The target is an SH3 domain-containing protein from Solimonas terrae.

Target sequence: MAPETTAPTSNPVMPQAPRAAPTGSMLGSTEATTLIHDGVVRASPTDHAQIIASLPAGTAVTVASAAIHNKSGDWYFVKNASVTGWINVLALQP

Starting minibinder sequence: SLRDPLFRLLRINRRFRRSLVRRLAAAEAAGGAKGAAEAEELRDDIEAVDRLMAIVKRILRALGWMKPNEN

Folding the sequences together gives this model.
């Protein structure tokens, strides 16, 4: 039966290649992390975009490593079970 | 699944883009240093929205949720 499929997913050191190629190639690698500070997930990478959600520090998210840089700063694509959108890097760094 | 939230992001951003374009025209018509500064910010926002929508459309097409010629 399928015990083989569980072993690769338990490896804590993960090369970026196993991720789905379409999202990985356009957004870079993705990584599970938690917010360092309270953050706001927006529909676009700008401070003027509609707020999708406010997430407190410690919230678990998947973050794509490629950034969009503009005058409002650096923005990353994030998602979890309830939100998908863009968050400013300030919520992800110490 | 990412399908519904990504299409929702496109819908929200199409509406936002229309608002930005209207506001850009108003800022350009107002003129002066203040109008020029606001126009620059609005052009930056439109560019950010366009970059986002292009990325989302490419993801949707690659995953089979959007046809190659669909906008």
């Amino acid at each position: 039966m399928a015990p083989e499929t569980t072993a690769p997913t338990s490896n804590p050191v993960m090369p970026q290649a196993p991720r789905a190629a379409p999202t990985g190639s356009m957004l870079g690698s993705t990584e599970a992390t938690t917010l360092i500070h309270d953050g706001v997930v927006r529909a676009s990478p700008t401070d003027h975009a509609q707020i999708i959600a406010s997430l407190p520090a410690g919230t678990a998210v998947t973050v794509a490593s490629a950034a969009i840089h503009n005058k409002s700063g650096d923005w990353y694509f994030v998602k979890n079970a309830s939100v998908t959108g863009w968050i400013n890097v300030l919520a992800l760094q110490p | 699944s990412l399908r519904d939230p990504l299409f929702r992001l496109l819908r929200i951003n199409r509406r936002f883009r229309r608002s930005l374009v209207r506001r850009l025209a108003a800022a350009e018509a107002a003129g002066g240093a203040k109008g020029a500064a606001e126009a620059e910010e609005l052009r930056d926002d439109i560019e950010a929205v366009d970059r986002l929508m292009a990325i989302v459309k490419r993801i949707l097409r690659a995953l089979g949720w959007m046809k190659p010629n669909e906008n």

Every structure and every shift in binding described here comes from computation, not from measurement.

What happens when the binder takes E40D and A48S, both in its second helix? Glu40 has no lasting contact with the target, while Ala48 rests against the target's Pro45. The design ranks better than the start, and both changes are kept. Ser48 hydrogen-bonds to the target's Asn70, and Asp40 grazes its Lys71, although the binder's Asp44 trades a salt bridge with that lysine for a backbone hydrogen bond. A small hydroxyl plausibly suits this polar loop, but either change could be responsible.

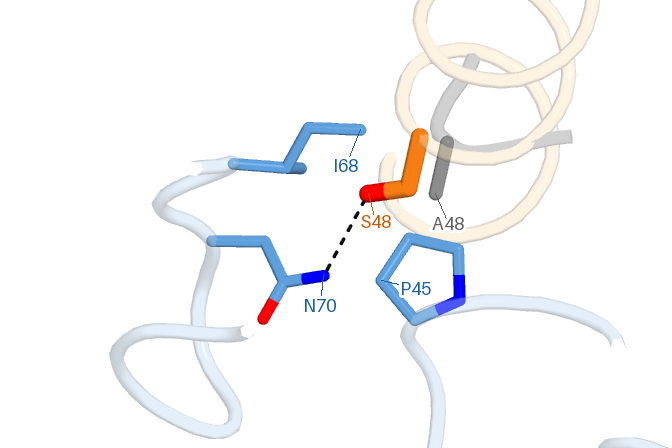
A48S, with the old side chain in gray, the new one in orange, and target residues Pro45, Ile68 and Asn70 in blue. Throughout, dashed lines are the polar contacts of just the one model drawn; the text follows the consensus of the predictions, so the two can differ.

How do two tyrosines fare, F16Y and R58Y? Phe16, in the first helix, lies against the target's Ser44, Thr46, His48 and Ala49, and Arg58, in the second, meets its Met26. The pair ranks worse than the best design so far. Tyr16 hydrogen-bonds to Thr46 but leaves His48, and the binder's Asp45 loses its own bond to Thr46. Tyr58 moves to the target's Met14 and Ser25. The hydroxyl at position 16 may be competing for a partner that was already satisfied.

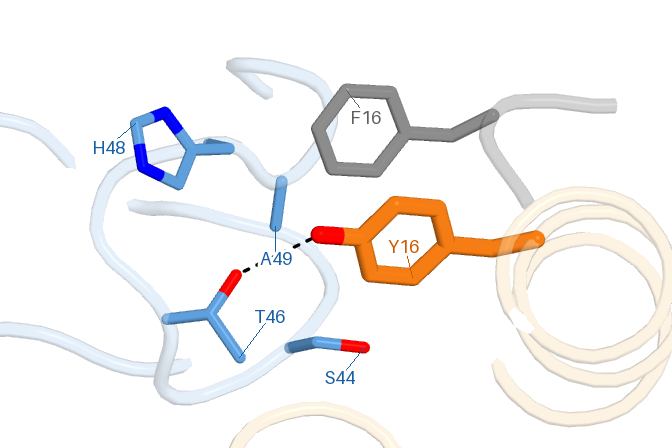
F16Y beside target residues Ser44, Thr46, His48 and Ala49.

What about F16L with V49N? Phe16 covers the target loop from Ser44 to Ala49, and Val49, in the second helix, just reaches Ser44. This design ranks far worse, and its placement on the target is uncertain. Leucine may be a poor substitute for a broad ring, or the polar asparagine may unsettle the binder's helices.

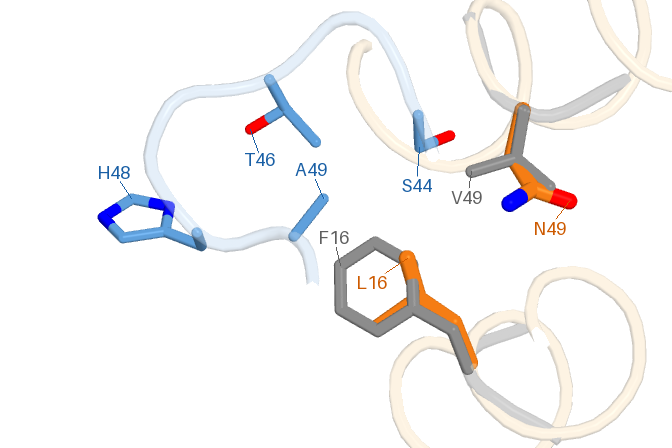
F16L and V49N, overlaid on the earlier pose, near target residues Ser44, Thr46, His48 and Ala49.

What follows from N13P and I55T? Asn13, in the first helix, hydrogen-bonds to the target's Ser44 and the backbone of its Ala43, while Ile55, in the second, leans on its Ile68. The changes are predicted to be strongly deleterious, and no reliable complex emerges. Proline lacks asparagine's side-chain amide and tends to break helices, and threonine offers less nonpolar surface, so both could contribute.

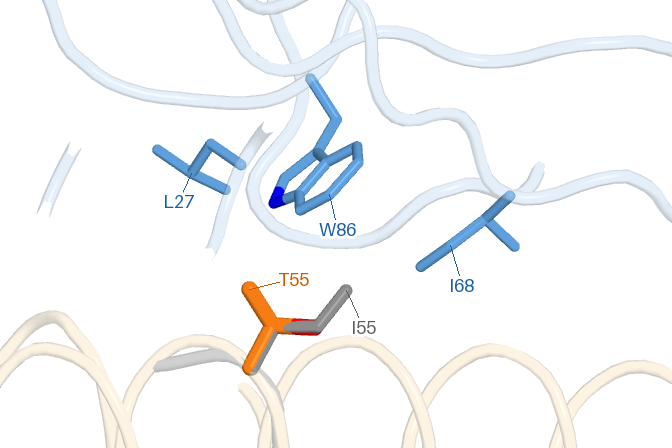
I55T, overlaid on the earlier pose, with target residues Leu27, Ile68 and Trp86.

Where do P5N and F16H leave the design? Pro5, early in the first helix, touches Thr84 on a target strand, and Phe16 sits against the target's His48 loop. It ranks far worse, with no dependable model of the contacts. Histidine keeps a ring at position 16, but perhaps one too small and polar for this surface.

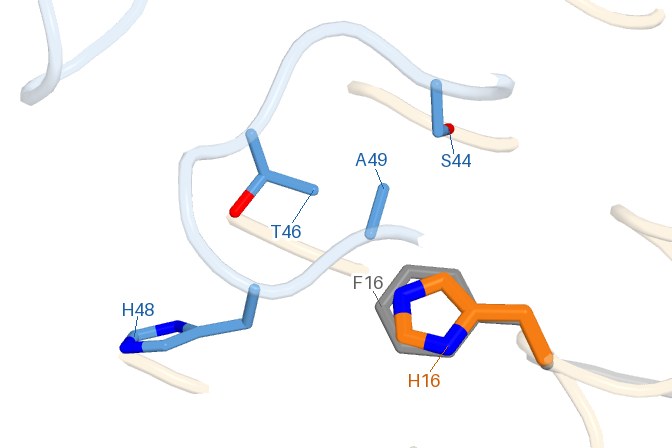
F16H, overlaid on the earlier pose, with target residues Ser44, Thr46, His48 and Ala49.

And if L2W comes with F16N? Leu2, near the binder's amino terminus, contacts the target's Lys79, and Phe16 spans the same loop as before. Predicted binding falls steeply, and the binder has no convincing position. Losing the phenyl ring is a likely cause, though the bulky tryptophan cannot be cleared.

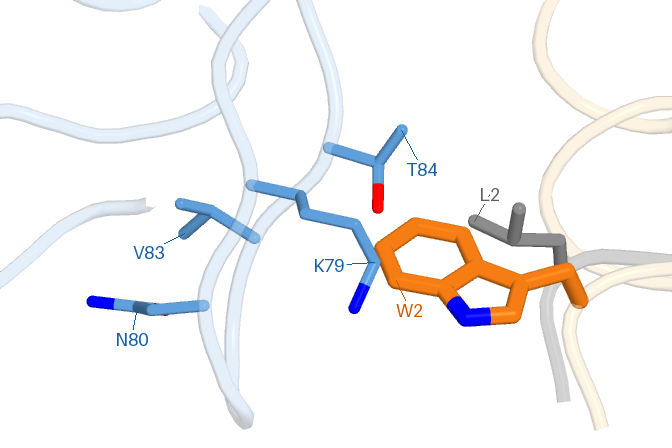
L2W, overlaid on the earlier pose, near target residues Lys79, Asn80, Val83 and Thr84.

Does it matter if two isoleucines become leucines, as in I12L and I59L? Ile12, in the first helix, touches the target's Ala43 and Gln50, and Ile59, in the second, its Met26 and Leu27. The design ranks worse. Leu12 keeps the same partners, while Leu59 exchanges Met26 for the target's Thr23. The target's Thr46 also loses its contact with the binder's Phe16 and its hydrogen bond to Asp45. Moving a side chain's branch point may be enough to shift how the helices sit.

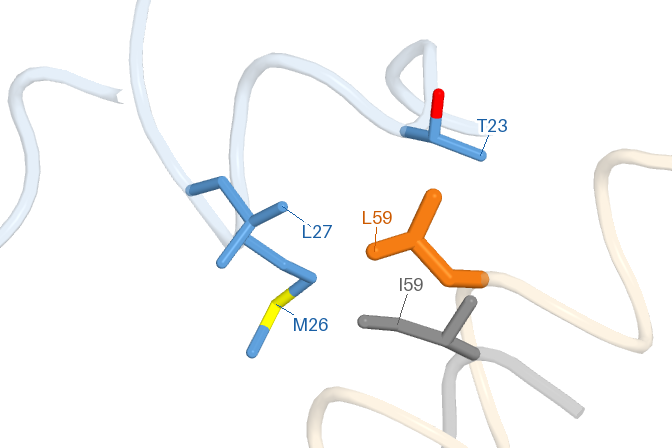
I59L with target residues Thr23, Met26 and Leu27.

What is the effect of L6Y and N13Q in the first helix? Leu6 has no persistent target contact at this stage, whereas Asn13 bonds to the target's Ala43 and Ser44. The predicted effect is strongly deleterious, leaving the bound arrangement unresolved. Glutamine retains the amide, but its extra carbon may carry that group past its partners. The larger residue at position 6 could also interfere.

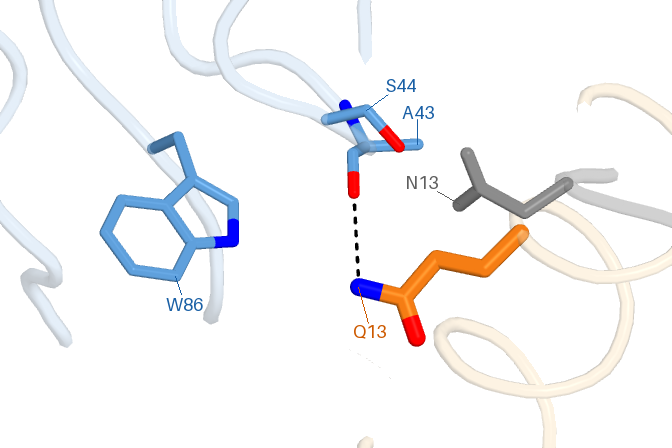
N13Q with target residues Ala43, Ser44 and Trp86.

How does the binder respond to L9A and L52K? Leu9, in the first helix, meets the target's Ala43, and Leu52, in the second, lies against its Ser44, Pro45 and Trp86. The result ranks far worse and gives no trustworthy contacts. Lysine would bring a charge into a largely nonpolar patch, and alanine would remove hydrophobic surface, either of which could be costly.

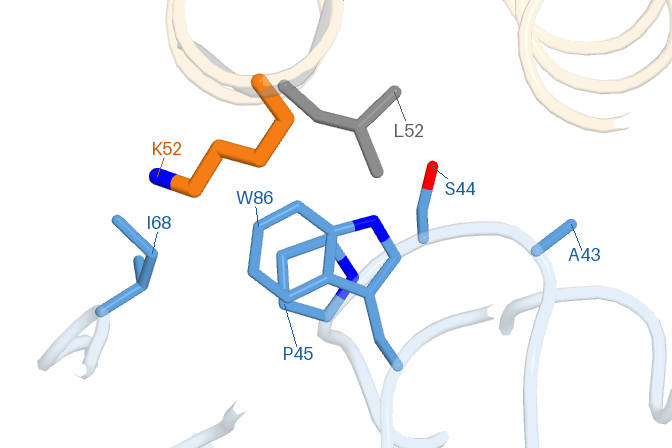
L52K among target residues Ala43, Ser44, Pro45, Ile68 and Trp86.

What if F16H is paired with D45P? Phe16 and the second helix's Asp45 both touch the target's Thr46, the aspartate with a hydrogen bond. This combination ranks far below the best design so far and cannot be placed with any certainty. Proline would remove that bond and probably distort the helix, adding to any cost of the histidine.

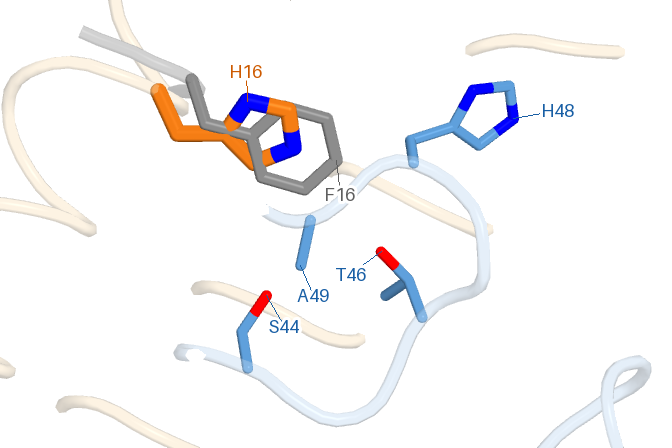
F16H beside target residues Ser44, Thr46, His48 and Ala49.

What comes of N13I and L63Q? Asn13 hydrogen-bonds to the target's Ala43 and Ser44, while Leu63, at the end of the second helix, has no regular target partner. The pair is predicted to be highly deleterious, with no clear way of docking. Isoleucine's side chain cannot form hydrogen bonds. Together with proline and glutamine, it suggests that position 13 needs both the chemistry and the length of asparagine, although each came with another change.

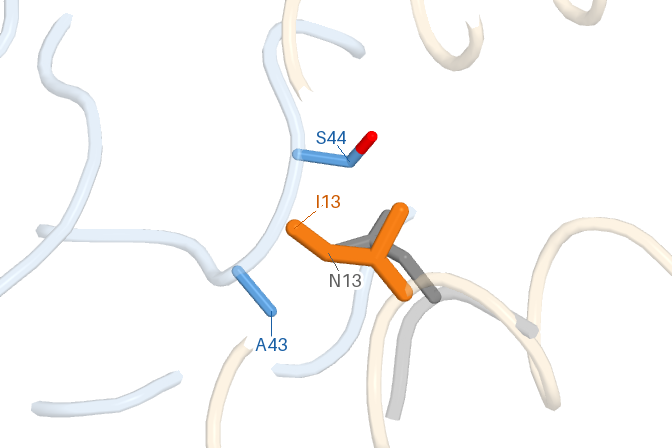
N13I, overlaid on the earlier pose, with target residues Ala43 and Ser44.

How do the aromatic changes L6F and L9Y turn out? Leu6 makes no consistent contact, and Leu9, a helical turn away, rests on the target's Ala43. The design ranks far worse, and its modelled position is unreliable. Two neighboring rings may be too bulky for the space between the first helix and the target's strands.

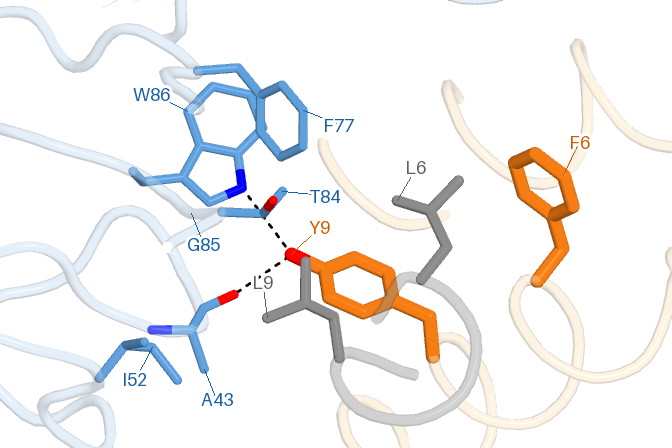
L6F and L9Y with target residues Ala43, Ile52, Phe77, Thr84, Gly85 and Trp86.

What do P5D and I12F do? Pro5 sits against the target's Thr84, and Ile12 against its Ala43 and Gln50. Together they rank far worse. Asp5 stays on Thr84 and adds a hydrogen bond, but Phe12 lets go of Gln50, and the binder's Phe16 loses the target's His48. The larger residue at position 12 may lift the helix off this loop. A new hydrogen bond does not by itself ensure a better prediction.

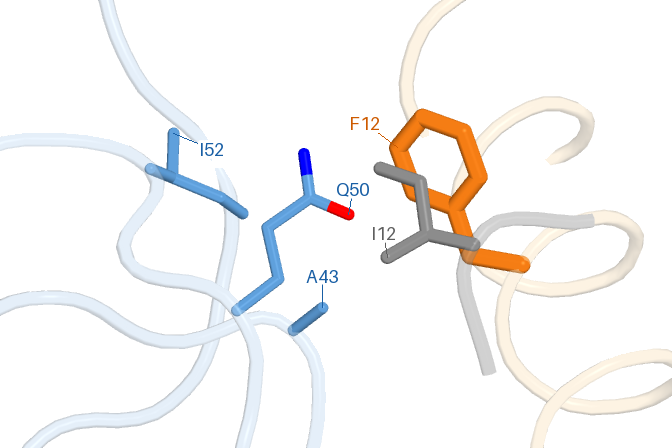
I12F with target residues Ala43, Gln50 and Ile52.

What happens if two arginines in the second helix are replaced through R51K and R58A? Arg51 lies along the target's Ile68 and bonds to the backbone of its His69, and Arg58 contacts its Met26. The changes are predicted to be beneficial, and both carry forward. Lys51 only brushes Ile68, without the backbone bond, while Ala58 still reaches Met26. These contacts do not explain the gain, though alanine's preference for helices might play a part.

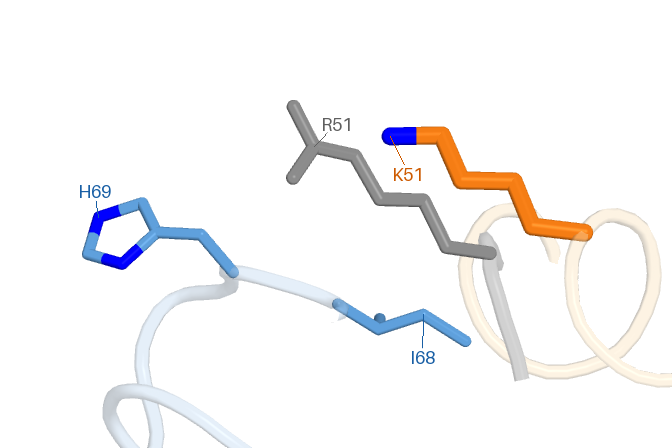
R51K with target residues Ile68 and His69.

Do G64N and P68L, in the binder's terminal loop, make a difference? Neither Gly64 nor Pro68 stays in touch with the target. The design ranks worse. The new residues find no lasting partners either, and the binder's Ile59 loses a contact with the target's Thr23. The cause may be indirect, since glycine often caps a helix and proline restrains a loop.

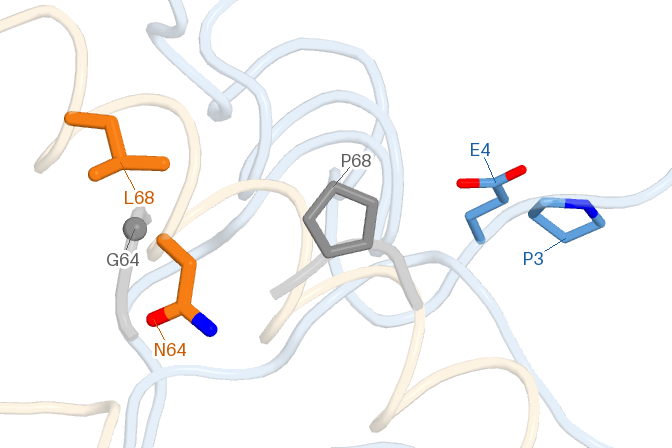
G64N and P68L with target residues Pro3 and Glu4.

How about L9I with E41K? Leu9 now touches the target's Ala43 and Thr84, and Glu41, in the second helix, skims its Lys71. The pair is predicted to be roughly neutral and is not kept. Ile9 holds Thr84 and swaps Ala43 for the target's Ile52, while Lys41 just reaches its His48. Elsewhere, the binder's Leu6 leaves the target's Phe77, and its Asp45 touches the target's Thr46 without the former hydrogen bond. Compared with alanine and tyrosine, isoleucine may be tolerated because it matches leucine in size and greasiness.

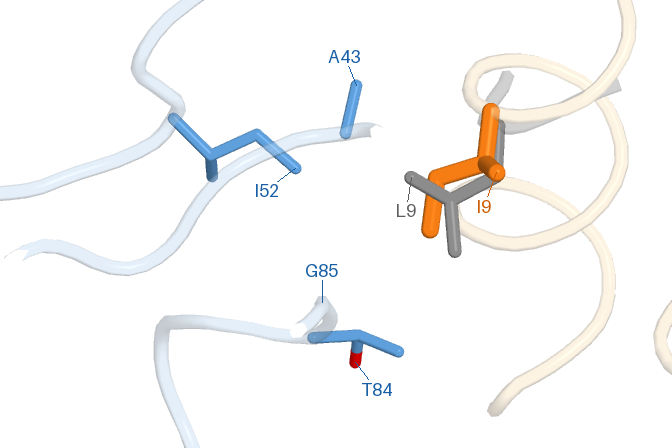
L9I with target residues Ala43, Ile52, Thr84 and Gly85.

What results from E41T and L52G? Glu41 lightly contacts the target's Lys71, and Leu52 presses against its Pro45 and Trp86. This design ranks far better and becomes the best design so far. Thr41 grazes the target's His48, and Gly52 has only faint contact with its Pro45, Ile68 and Trp86. The binder's Leu9 gains the target's Ile52 and Phe77, and its Asp45 settles against His48, while its Pro5 and Phe16 give up some contacts. Glycine usually destabilizes a helix, but removing a bulky side chain here may let the binder seat itself more favorably. The threonine's share cannot be separated out.

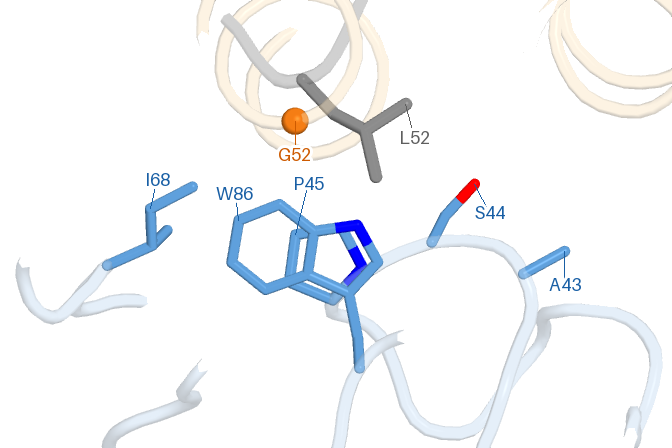
L52G among target residues Ala43, Ser44, Pro45, Ile68 and Trp86.

What do D40Y and D44E bring to the second helix? Asp40 sits at the fringe of the target's Lys71, and Asp44 lies against it. The design ranks about the same, so neither change is adopted. Tyr40 rests on Lys71 and hydrogen-bonds to it, and Glu44 keeps its contact, but the binder's Ala62 loses the target's Leu27. Extra bonds to a flexible lysine may be worth little when water competes for it.

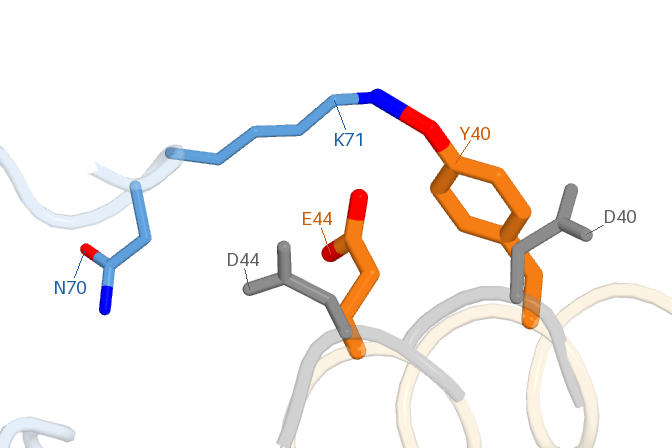
D40Y and D44E with target residues Asn70 and Lys71.

The best design overall carries E40D, E41T, A48S, R51K, L52G and R58A. It ranks far better than the start, and its interface is predicted with confidence.

Final sequence: SLRDPLFRLLRINRRFRRSLVRRLAAAEAAGGAKGAAEADTLRDDIESVDKGMAIVKAILRALGWMKPNEN

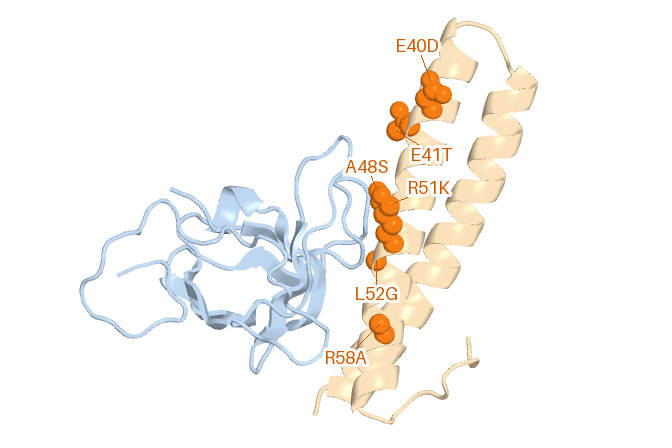
The whole final complex, with the target in pale blue, the binder in pale orange, and side chains that differ from the start as orange spheres.

In the binder's first helix, the predictions favor a short amide flanked by nonpolar side chains. Asn13 hydrogen-bonds to the target's Ser44 and Ala43 backbone, and Phe16 lays a plain aromatic ring against its His48 and Ala49. Position 9 suits a medium aliphatic residue, with leucine reaching the target's Ala43, Ile52, Phe77 and Thr84. Leu2, Leu6 and Ile12 extend this face to the target's Lys79, Phe77 and Gln50, respectively.

In the second helix, they favor polar residues along the target's loops: Asp45 for its Thr46 and His48, Ser48 for its Asn70, and an acidic residue at position 44 beside its Lys71. Glycine at position 52 then gives way to nonpolar residues, with Ile55 on the target's Ile68 and Trp86, and Val56 and Ile59 on its Phe77.

The predictions argue against replacing the binder's Asn13 or Phe16, putting rings at positions 6, 9 or 12, placing lysine at position 52, introducing proline within a helix, or altering the terminal loop's glycine and proline. Because the changes came in pairs, each of these single-position preferences remains an inference.